Designing a minibinder against a PIN domain-containing protein

The target is a PIN domain-containing protein from Alphaproteobacteria.

Target sequence: MRRLLLDTHILLGLLRRDFDLQFPAISKYFGVGDTIGFVSVATLWEIAIKSRLGKLDVGMALADVPANVKSGGLQILDIEVAHVLHAVDPESPTRDPFDRLLLAQCHVEGLKLVTVDRALVDHPLAFRP

Starting binder sequence: MTPRERRNFQLFHAYMSAAYEEMVAWQAANGLGPDDEDPDPKGWTFEEYDEFFKVADAAAAQQ

Folding the sequences together gives this model.
């Protein structure tokens, strides 16, 4: 059973329904019964903030994003004290607060981070398809 | 807002506040201020943090 946490870029690919075209190596792991996909509440905040600033086009009303995540079969992951307090080892290679939190959530919850970010793909908590 | 949702929000707000202070300290250590271009493209900008706190503070003010 694969337990995967999606970063913002991966999630948007799924929501825009061009995931198979953008991420062919990864797409085969979704929609099968041996994979459970998660989206952090933090990612929902990142989407909201960057959309408000005009840096991200979600392709739907922001109010619809949580329902679309759930209807896509993904689980929304809450933020817990353990996630906030965990010091990621090895440390996040970026100073992006969302990267660091998502890696902490992966460690605490037994997940792997799905990402195509060149800075993150070699991290031990990153998913290697 | 349920008590669980309030706790999650408070935790995330505290996390983002600490991350902001780390960014400010990093910039100061590198001779930069809030008006300088952020040389680390993999971090959040002051604009992004400001928008987060504006939205989060407005949400916290609602009951």
């Amino acid at each position: 059973m694969r337990r995967l946490l999606l970063d913002t870029h991966i999630l948007l690919g799924l929501l825009r329904r061009d995931f198979d075209l953008q991420f062919p190596a990864i797409s085969k792991y979704f929609g099968v019964g041996d994979t459970i996909g998660f989206v952090s509440v933090a990612t929902l905040w990142e989407i909201a903030i960057k959309s408000r600033l005009g840096k991200l086009d979600v392709g739907m009303a922001l109010a619809d994003v949580p329902a679309n995540v759930k209807s896509g079969g993904l689980q929304i992951l809450d933020i817990e004290v353990a996630h906030v307090l965990h010091a990621v080892d090895p440390e996040s290679p970026t100073r992006d607060p969302f990267d660091r939190l998502l890696l902490a959530q992966c460690h605490v919850e037994g997940l792997k981070l799905v990402t195509v970010d060149r800075a993150l793909v070699d991290h031990p908590l990153a998913f290697r398809p | 807002m349920t008590p669980r949702e309030r706790r999650n929000f408070q935790l995330f707000h505290a996390y983002m506040s600490a991350a902001y202070e780390e960014m400010v300290a990093w910039q100061a250590a590198n001779g930069l201020g809030p008006d300088d271009e952020d040389p680390d493209p993999k971090g959040w900008t002051f604009e992004e943090y400001d928008e987060f706190f504006k939205v989060a503070d407005a949400a916290a003010a609602q009951q």

Every structure and every effect on binding described here is a computer prediction, with nothing measured in the laboratory.

Problem 1. The starting binder is the first working design. Its V55, in helix 2, rests against target W45, I49 and R52. What does V55D do?

Solution. The variant ranks worse and is set aside. D55 forms a salt bridge with target R52 but gives up the valine's packing, and binder F52 loses target W45. A charge pair seems a poor trade for covering this greasy patch.

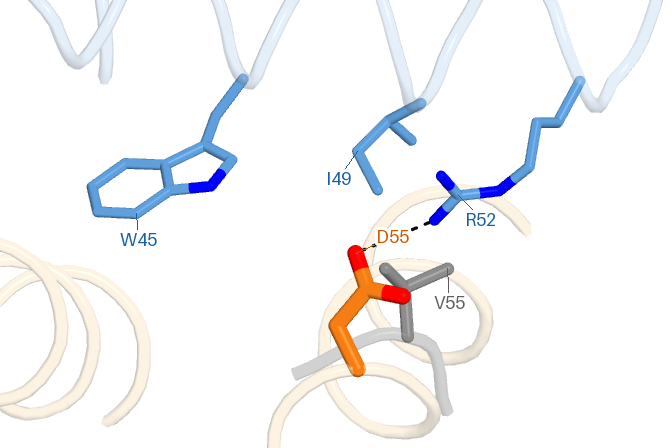
V55D beside target W45, I49 and R52, with the old side chain gray, the new one orange and target residues blue. Each close-up shows one of several predicted models, with close polar atoms joined by dashes; the discussion ignores those that don't recur across predictions.

Problem 2. Binder F12, in helix 1, nestles among target A42, W45, I79, F98 and L101. How does F12Y fare?

Solution. It is predicted to diminish binding, so F12 stays. Y12 keeps the other contacts but loses target F98, as does binder M16. The added hydroxyl probably suits neither the size nor the nonpolar lining of this pocket.

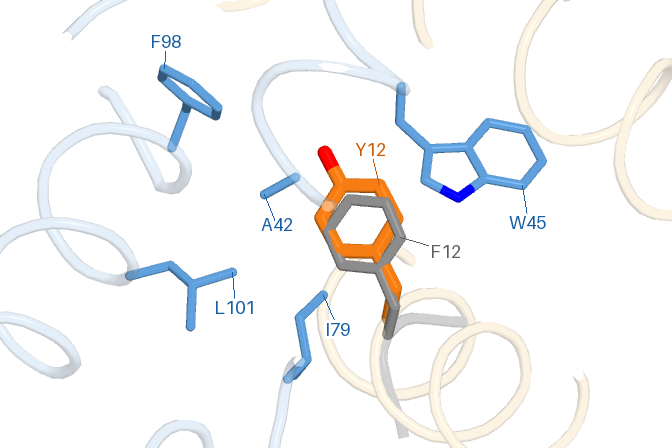
F12Y among target A42, W45, I79, F98 and L101.

Problem 3. D38, in the binder's loop, makes a salt bridge with target R95. What follows when D38N removes the charge?

Solution. The ranking hardly moves, and D38 is retained. N38 has no lasting contact with the target, which suggests that this bridge contributes little.

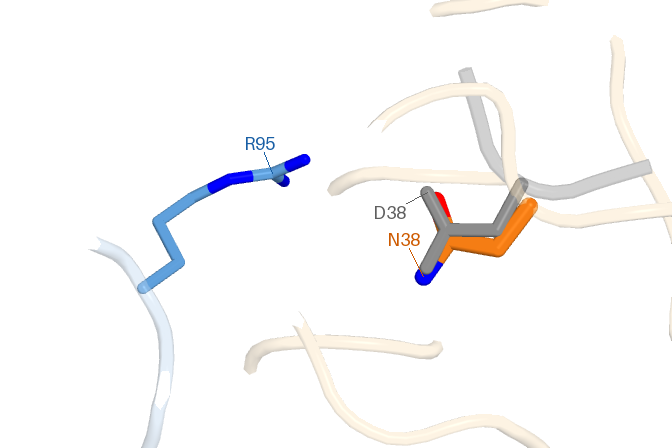
D38N with target R95.

Problem 4. Binder N8, in helix 1, touches target D78 and I79 and hydrogen-bonds to the I79 backbone. What is the effect of N8F?

Solution. The variant comes out behind in the prediction and is dropped. F8 lies against target V41 and I79, but its ring cannot make the backbone hydrogen bond, which likely helps position the helix.

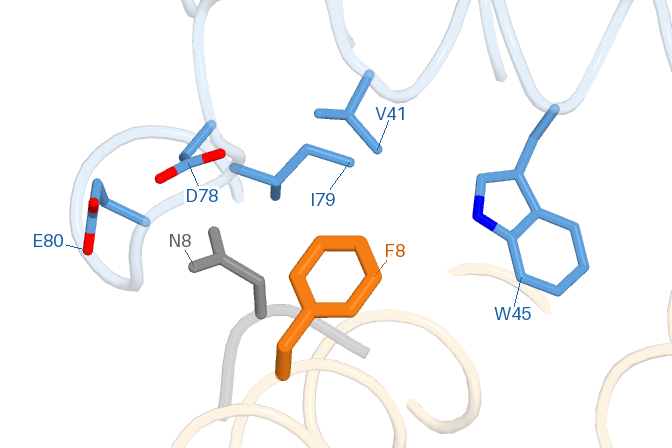
N8F near target V41, W45, D78, I79 and E80.

Problem 5. Binder E22, in helix 1, forms a salt bridge with target R100. How does the charge reversal E22R rank?

Solution. It ranks far worse, and E22 stays. The binder can no longer be placed reliably, so its new contacts are unknown. Repulsion between the new arginine and target R100 is a plausible cause.

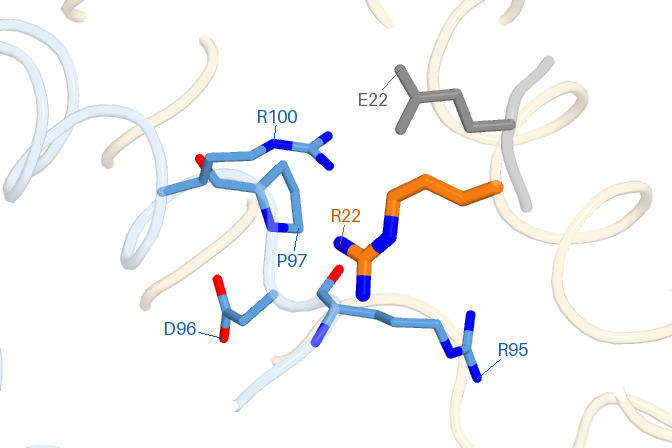
E22R overlaid on the earlier design's pose, with target R95, D96, P97 and R100.

Problem 6. Binder M16, in helix 1, leans on target P97 and F98. What happens with M16K?

Solution. The edit is predicted to destabilize the complex greatly and is discarded. K16 only grazes target P97, and binder W44 loses target K50 and P97. Lysine is about as long as methionine, but its charge is probably costly to bury here.

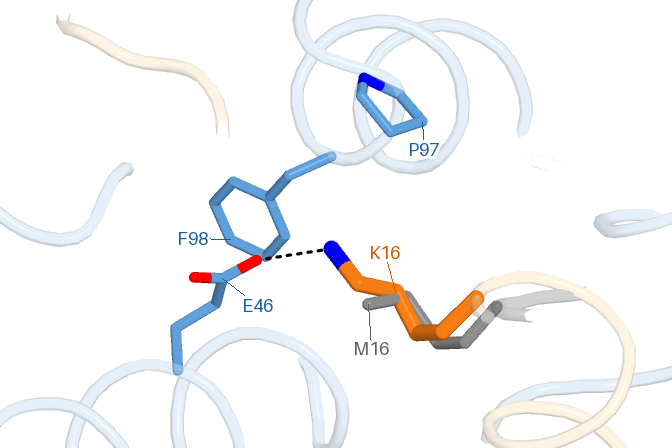
M16K beside target E46, P97 and F98.

Problem 7. Binder R4, early in helix 1, makes salt bridges with target D78 and E80. Does R4H matter?

Solution. Predicted binding is about the same, so R4 remains. H4 hydrogen-bonds to target D78, and that polar contact appears to be enough at this end of the helix.

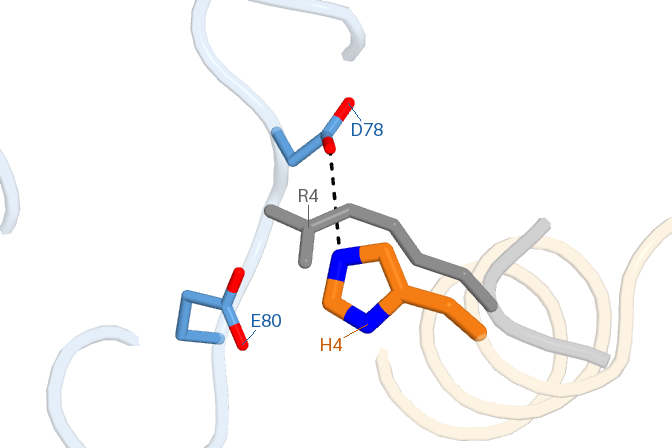
R4H with target D78 and E80.

Problem 8. In the binder, loop residue K42 touches target T94, while F52 in helix 2 covers target W45 and I49. What do K42Y and F52L do together?

Solution. The variant ranks about level with the working design and is not adopted. Y42 settles against target R95, while L52 just brushes target I49. Both edits may be harmless, or one may offset the other.

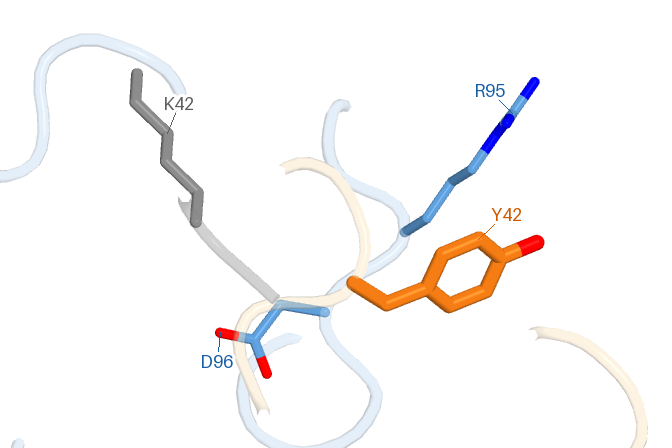
K42Y near target R95 and D96, with the old binder overlaid on the new pose.

Problem 9. Binder F12 still occupies the pocket formed by target A42, W45, I79, F98 and L101. How does F12L fare?

Solution. It is predicted to boost binding and joins the working design. L12 touches only target W45, I79 and F98, but nearby binder N8 gains target V41 and binder L11 gains target V84. Together with the tyrosine result, this suggests that a smaller nonpolar side chain lets helix 1 seat more comfortably.

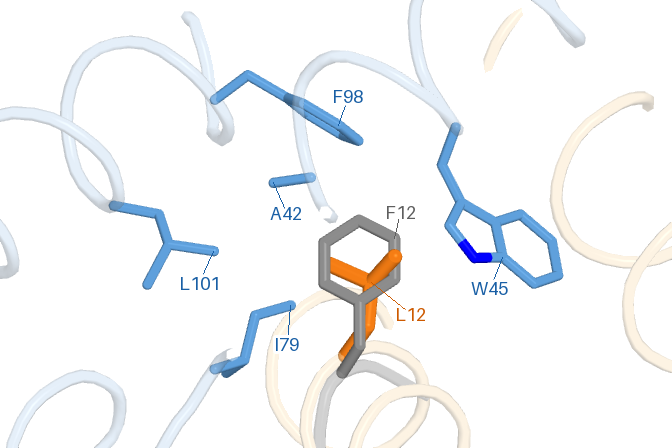
F12L among target A42, W45, I79, F98 and L101.

Problem 10. In binder helix 2, E48 touches target L53 and forms a salt bridge with target K55, while A56 meets target W45. What comes of combining E48K and A56Q?

Solution. The pair comes out far behind in the prediction, and neither edit is kept. No trustworthy arrangement of the complex emerges. K48 may repel target K55, or Q56 may crowd target W45, but this variant cannot separate the two effects.

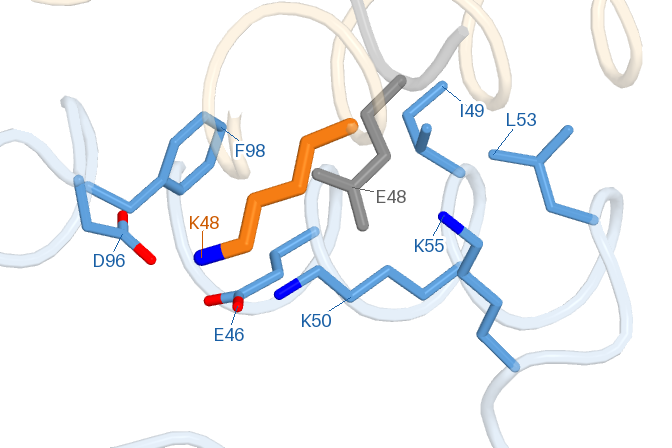
E48K overlaid on the earlier design's pose, with target residues including K50, L53 and K55.

Problem 11. Binder Y15, in helix 1, fits against target V84, P97 and L101 and hydrogen-bonds to the backbones of P97 and L101. What does Y15L do?

Solution. The variant ranks worse, so Y15 stays. L15 reaches only target L101. Leucine has neither the ring's length nor its hydroxyl, and the lost packing and hydrogen bonds probably explain the decline.

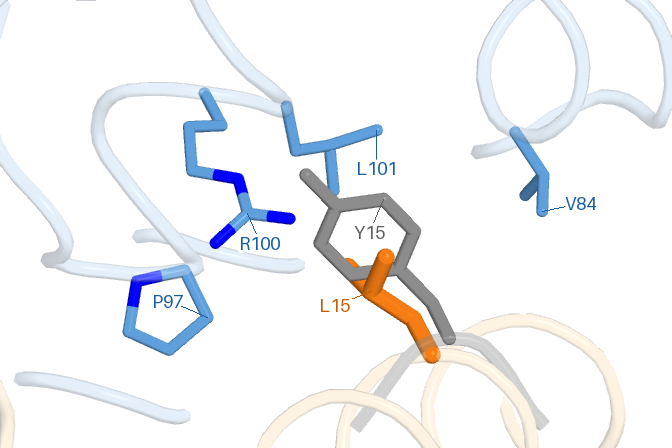
Y15L beside target V84, P97, R100 and L101.

Problem 12. Binder V55 sits in helix 2 against target W45, I49 and R52. What is the effect of trimming it with V55A?

Solution. The edit is predicted to diminish binding sharply and is rejected. The binder's placement becomes too uncertain to read contacts from. Since aspartate also ranks below valine, this site likely needs enough nonpolar bulk to cover target W45 and I49.

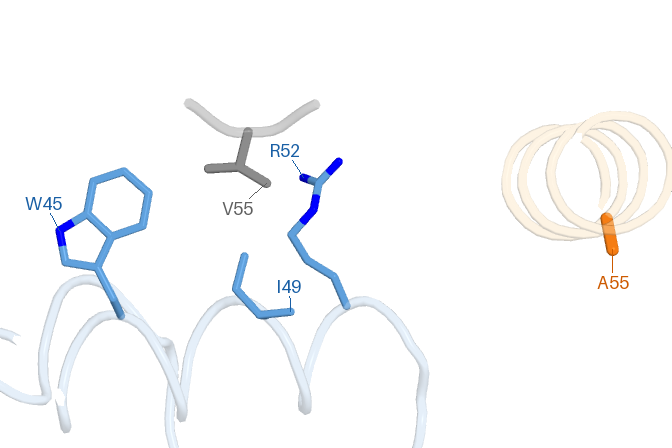
V55A overlaid on the earlier design's pose, with target W45, I49 and R52.

Problem 13. In binder helix 2, E47 touches target L53 and pairs with the charge of target K55. Binder E51 lies along target I49, R52 and L53, making a salt bridge with R52. How do E47V and E51K rank together?

Solution. There is little change, and both glutamates are retained. The two salt bridges vanish and V47 scarcely reaches target L53, but K51 preserves the packing of E51. At position 51, a long side chain may count for more than its charge.

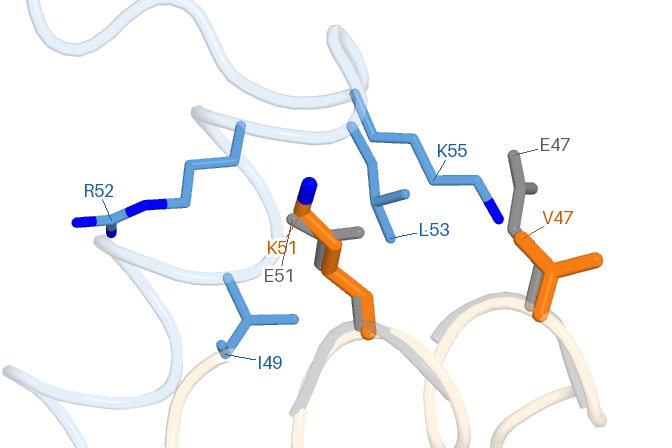
E47V and E51K with target I49, R52, L53 and K55.

Problem 14. Binder Y49, in helix 2, rests on target P97. What happens with the larger ring of Y49W?

Solution. The prediction is essentially a tie, leaving Y49 in place. W49 also rests on target P97, while binder W44 loses target I49 and K50. Either ring seems able to cover the proline.

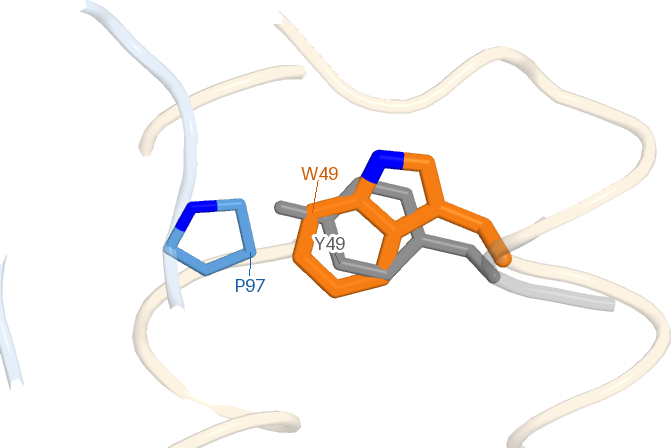
Y49W with target P97.

Problem 15. Binder E51 runs along target I49, R52 and L53, its charge paired with R52. What does E51P do?

Solution. The variant ranks far worse and is dropped. P51 keeps only target L53, and binder E47 loses target L53 and K55. The variant containing E51K tolerates losing the same salt bridges, so the likelier causes are reduced packing and proline's distortion of helix 2.

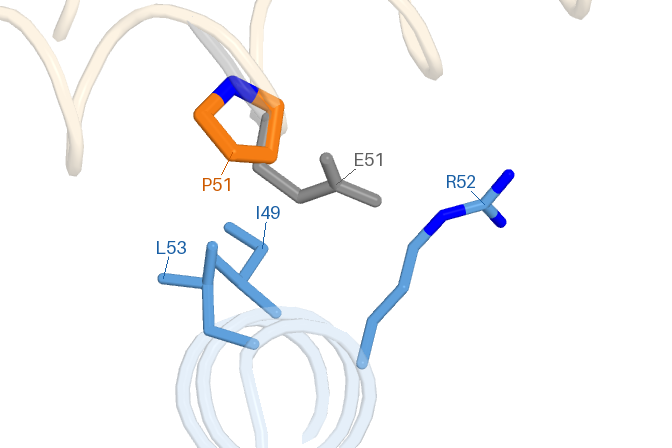
E51P beside target I49, R52 and L53.

Problem 16. G43, in the binder's loop, makes only glancing contact with target R95 and D96. How does G43A fare?

Solution. It is predicted to stabilize the complex and enters the working design. A43 presses against target R95. Binder D38 gains a salt bridge with that arginine and binder Y15 a hydrogen bond to target R100, although binder K42 loses a backbone hydrogen bond with target D96. The methyl group may both fill a gap and steady the loop.

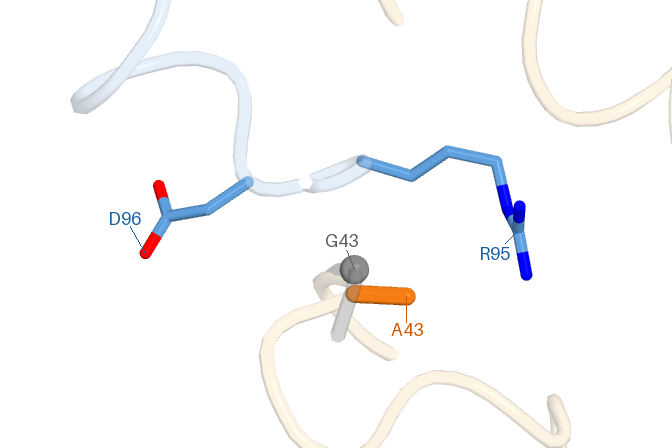
G43A with target R95 and D96.

Problem 17. Binder F9, in helix 1, touches target W45, while binder A59, in helix 2, has no consistent target contact. What follows from F9L with A59L?

Solution. The variant comes out ahead in the prediction, and both edits are carried forward. L9 maintains contact with target W45, and L59 now reaches it too. Fuller enclosure of the tryptophan is a likely reason, though neither edit can be credited alone.

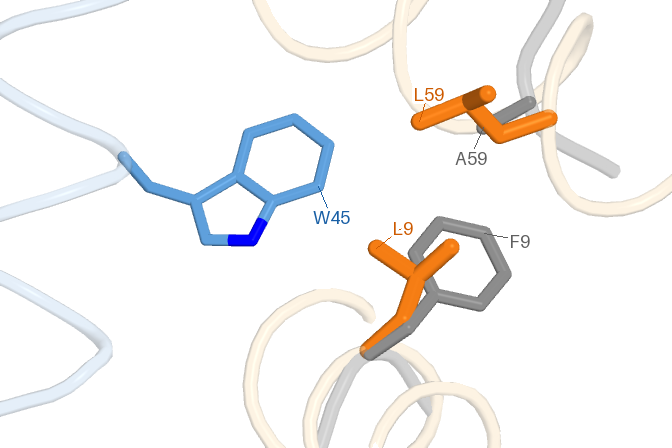
F9L and A59L with target W45.

Problem 18. In the working design, loop residue K42 touches target T94 and D96 and forms salt bridges with target D99 and D117. What is the effect of K42N?

Solution. Predicted binding is practically unchanged, so K42 stays. N42 retains only the contact with target T94. The contacts do not explain why these losses cost so little.

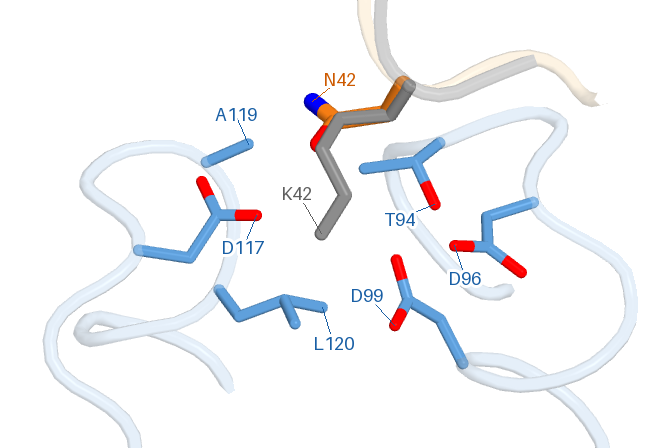
K42N with target residues including T94, D96, D99 and D117.

The best design overall carries F9L, F12L, G43A and A59L. It ranks far better than the start, and its interface is predicted with confidence.

Final binder sequence: MTPRERRNLQLLHAYMSAAYEEMVAWQAANGLGPDDEDPDPKAWTFEEYDEFFKVADALAAQQ

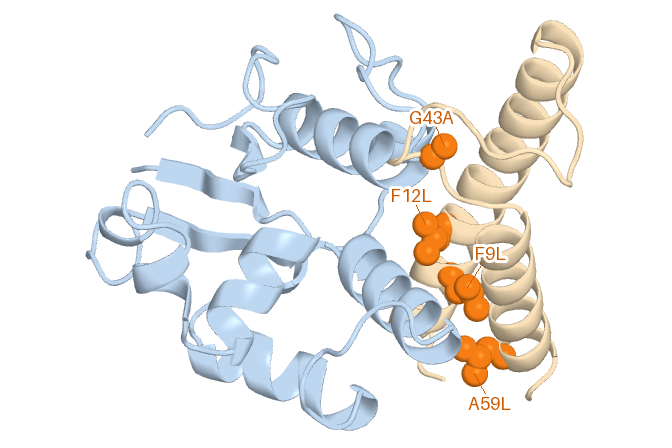
The whole final complex, with the target pale blue, the binder pale orange and side chains that differ from the start as orange spheres.

The predictions favor a binder that covers the target's nonpolar surface around W45, I49, I79, P97 and F98 with well-fitted side chains. On binder helix 1, that means leucine over an aromatic ring at 12 and an uncharged methionine at 16. Binder N8 and Y15 add hydrogen bonds to the target backbone, and E22 supplies a negative charge opposite target R100. On helix 2, the predictions favor valine at 55 and a long, helix-compatible side chain at 51. Leucines at binder positions 9 and 59 are favored as a pair around target W45, as is alanine at loop position 43 against target R95.

The salt bridges made by binder positions 4, 38, 42, 47 and 51 appear dispensable in the variants tried. The changes to avoid in the binder, by these predictions, are positive charge at 16 or 22, tyrosine at 12, loss of the hydrogen-bonding groups at 8 or 15, a smaller or acidic residue at 55, proline at 51, and the combination of E48K with A56Q.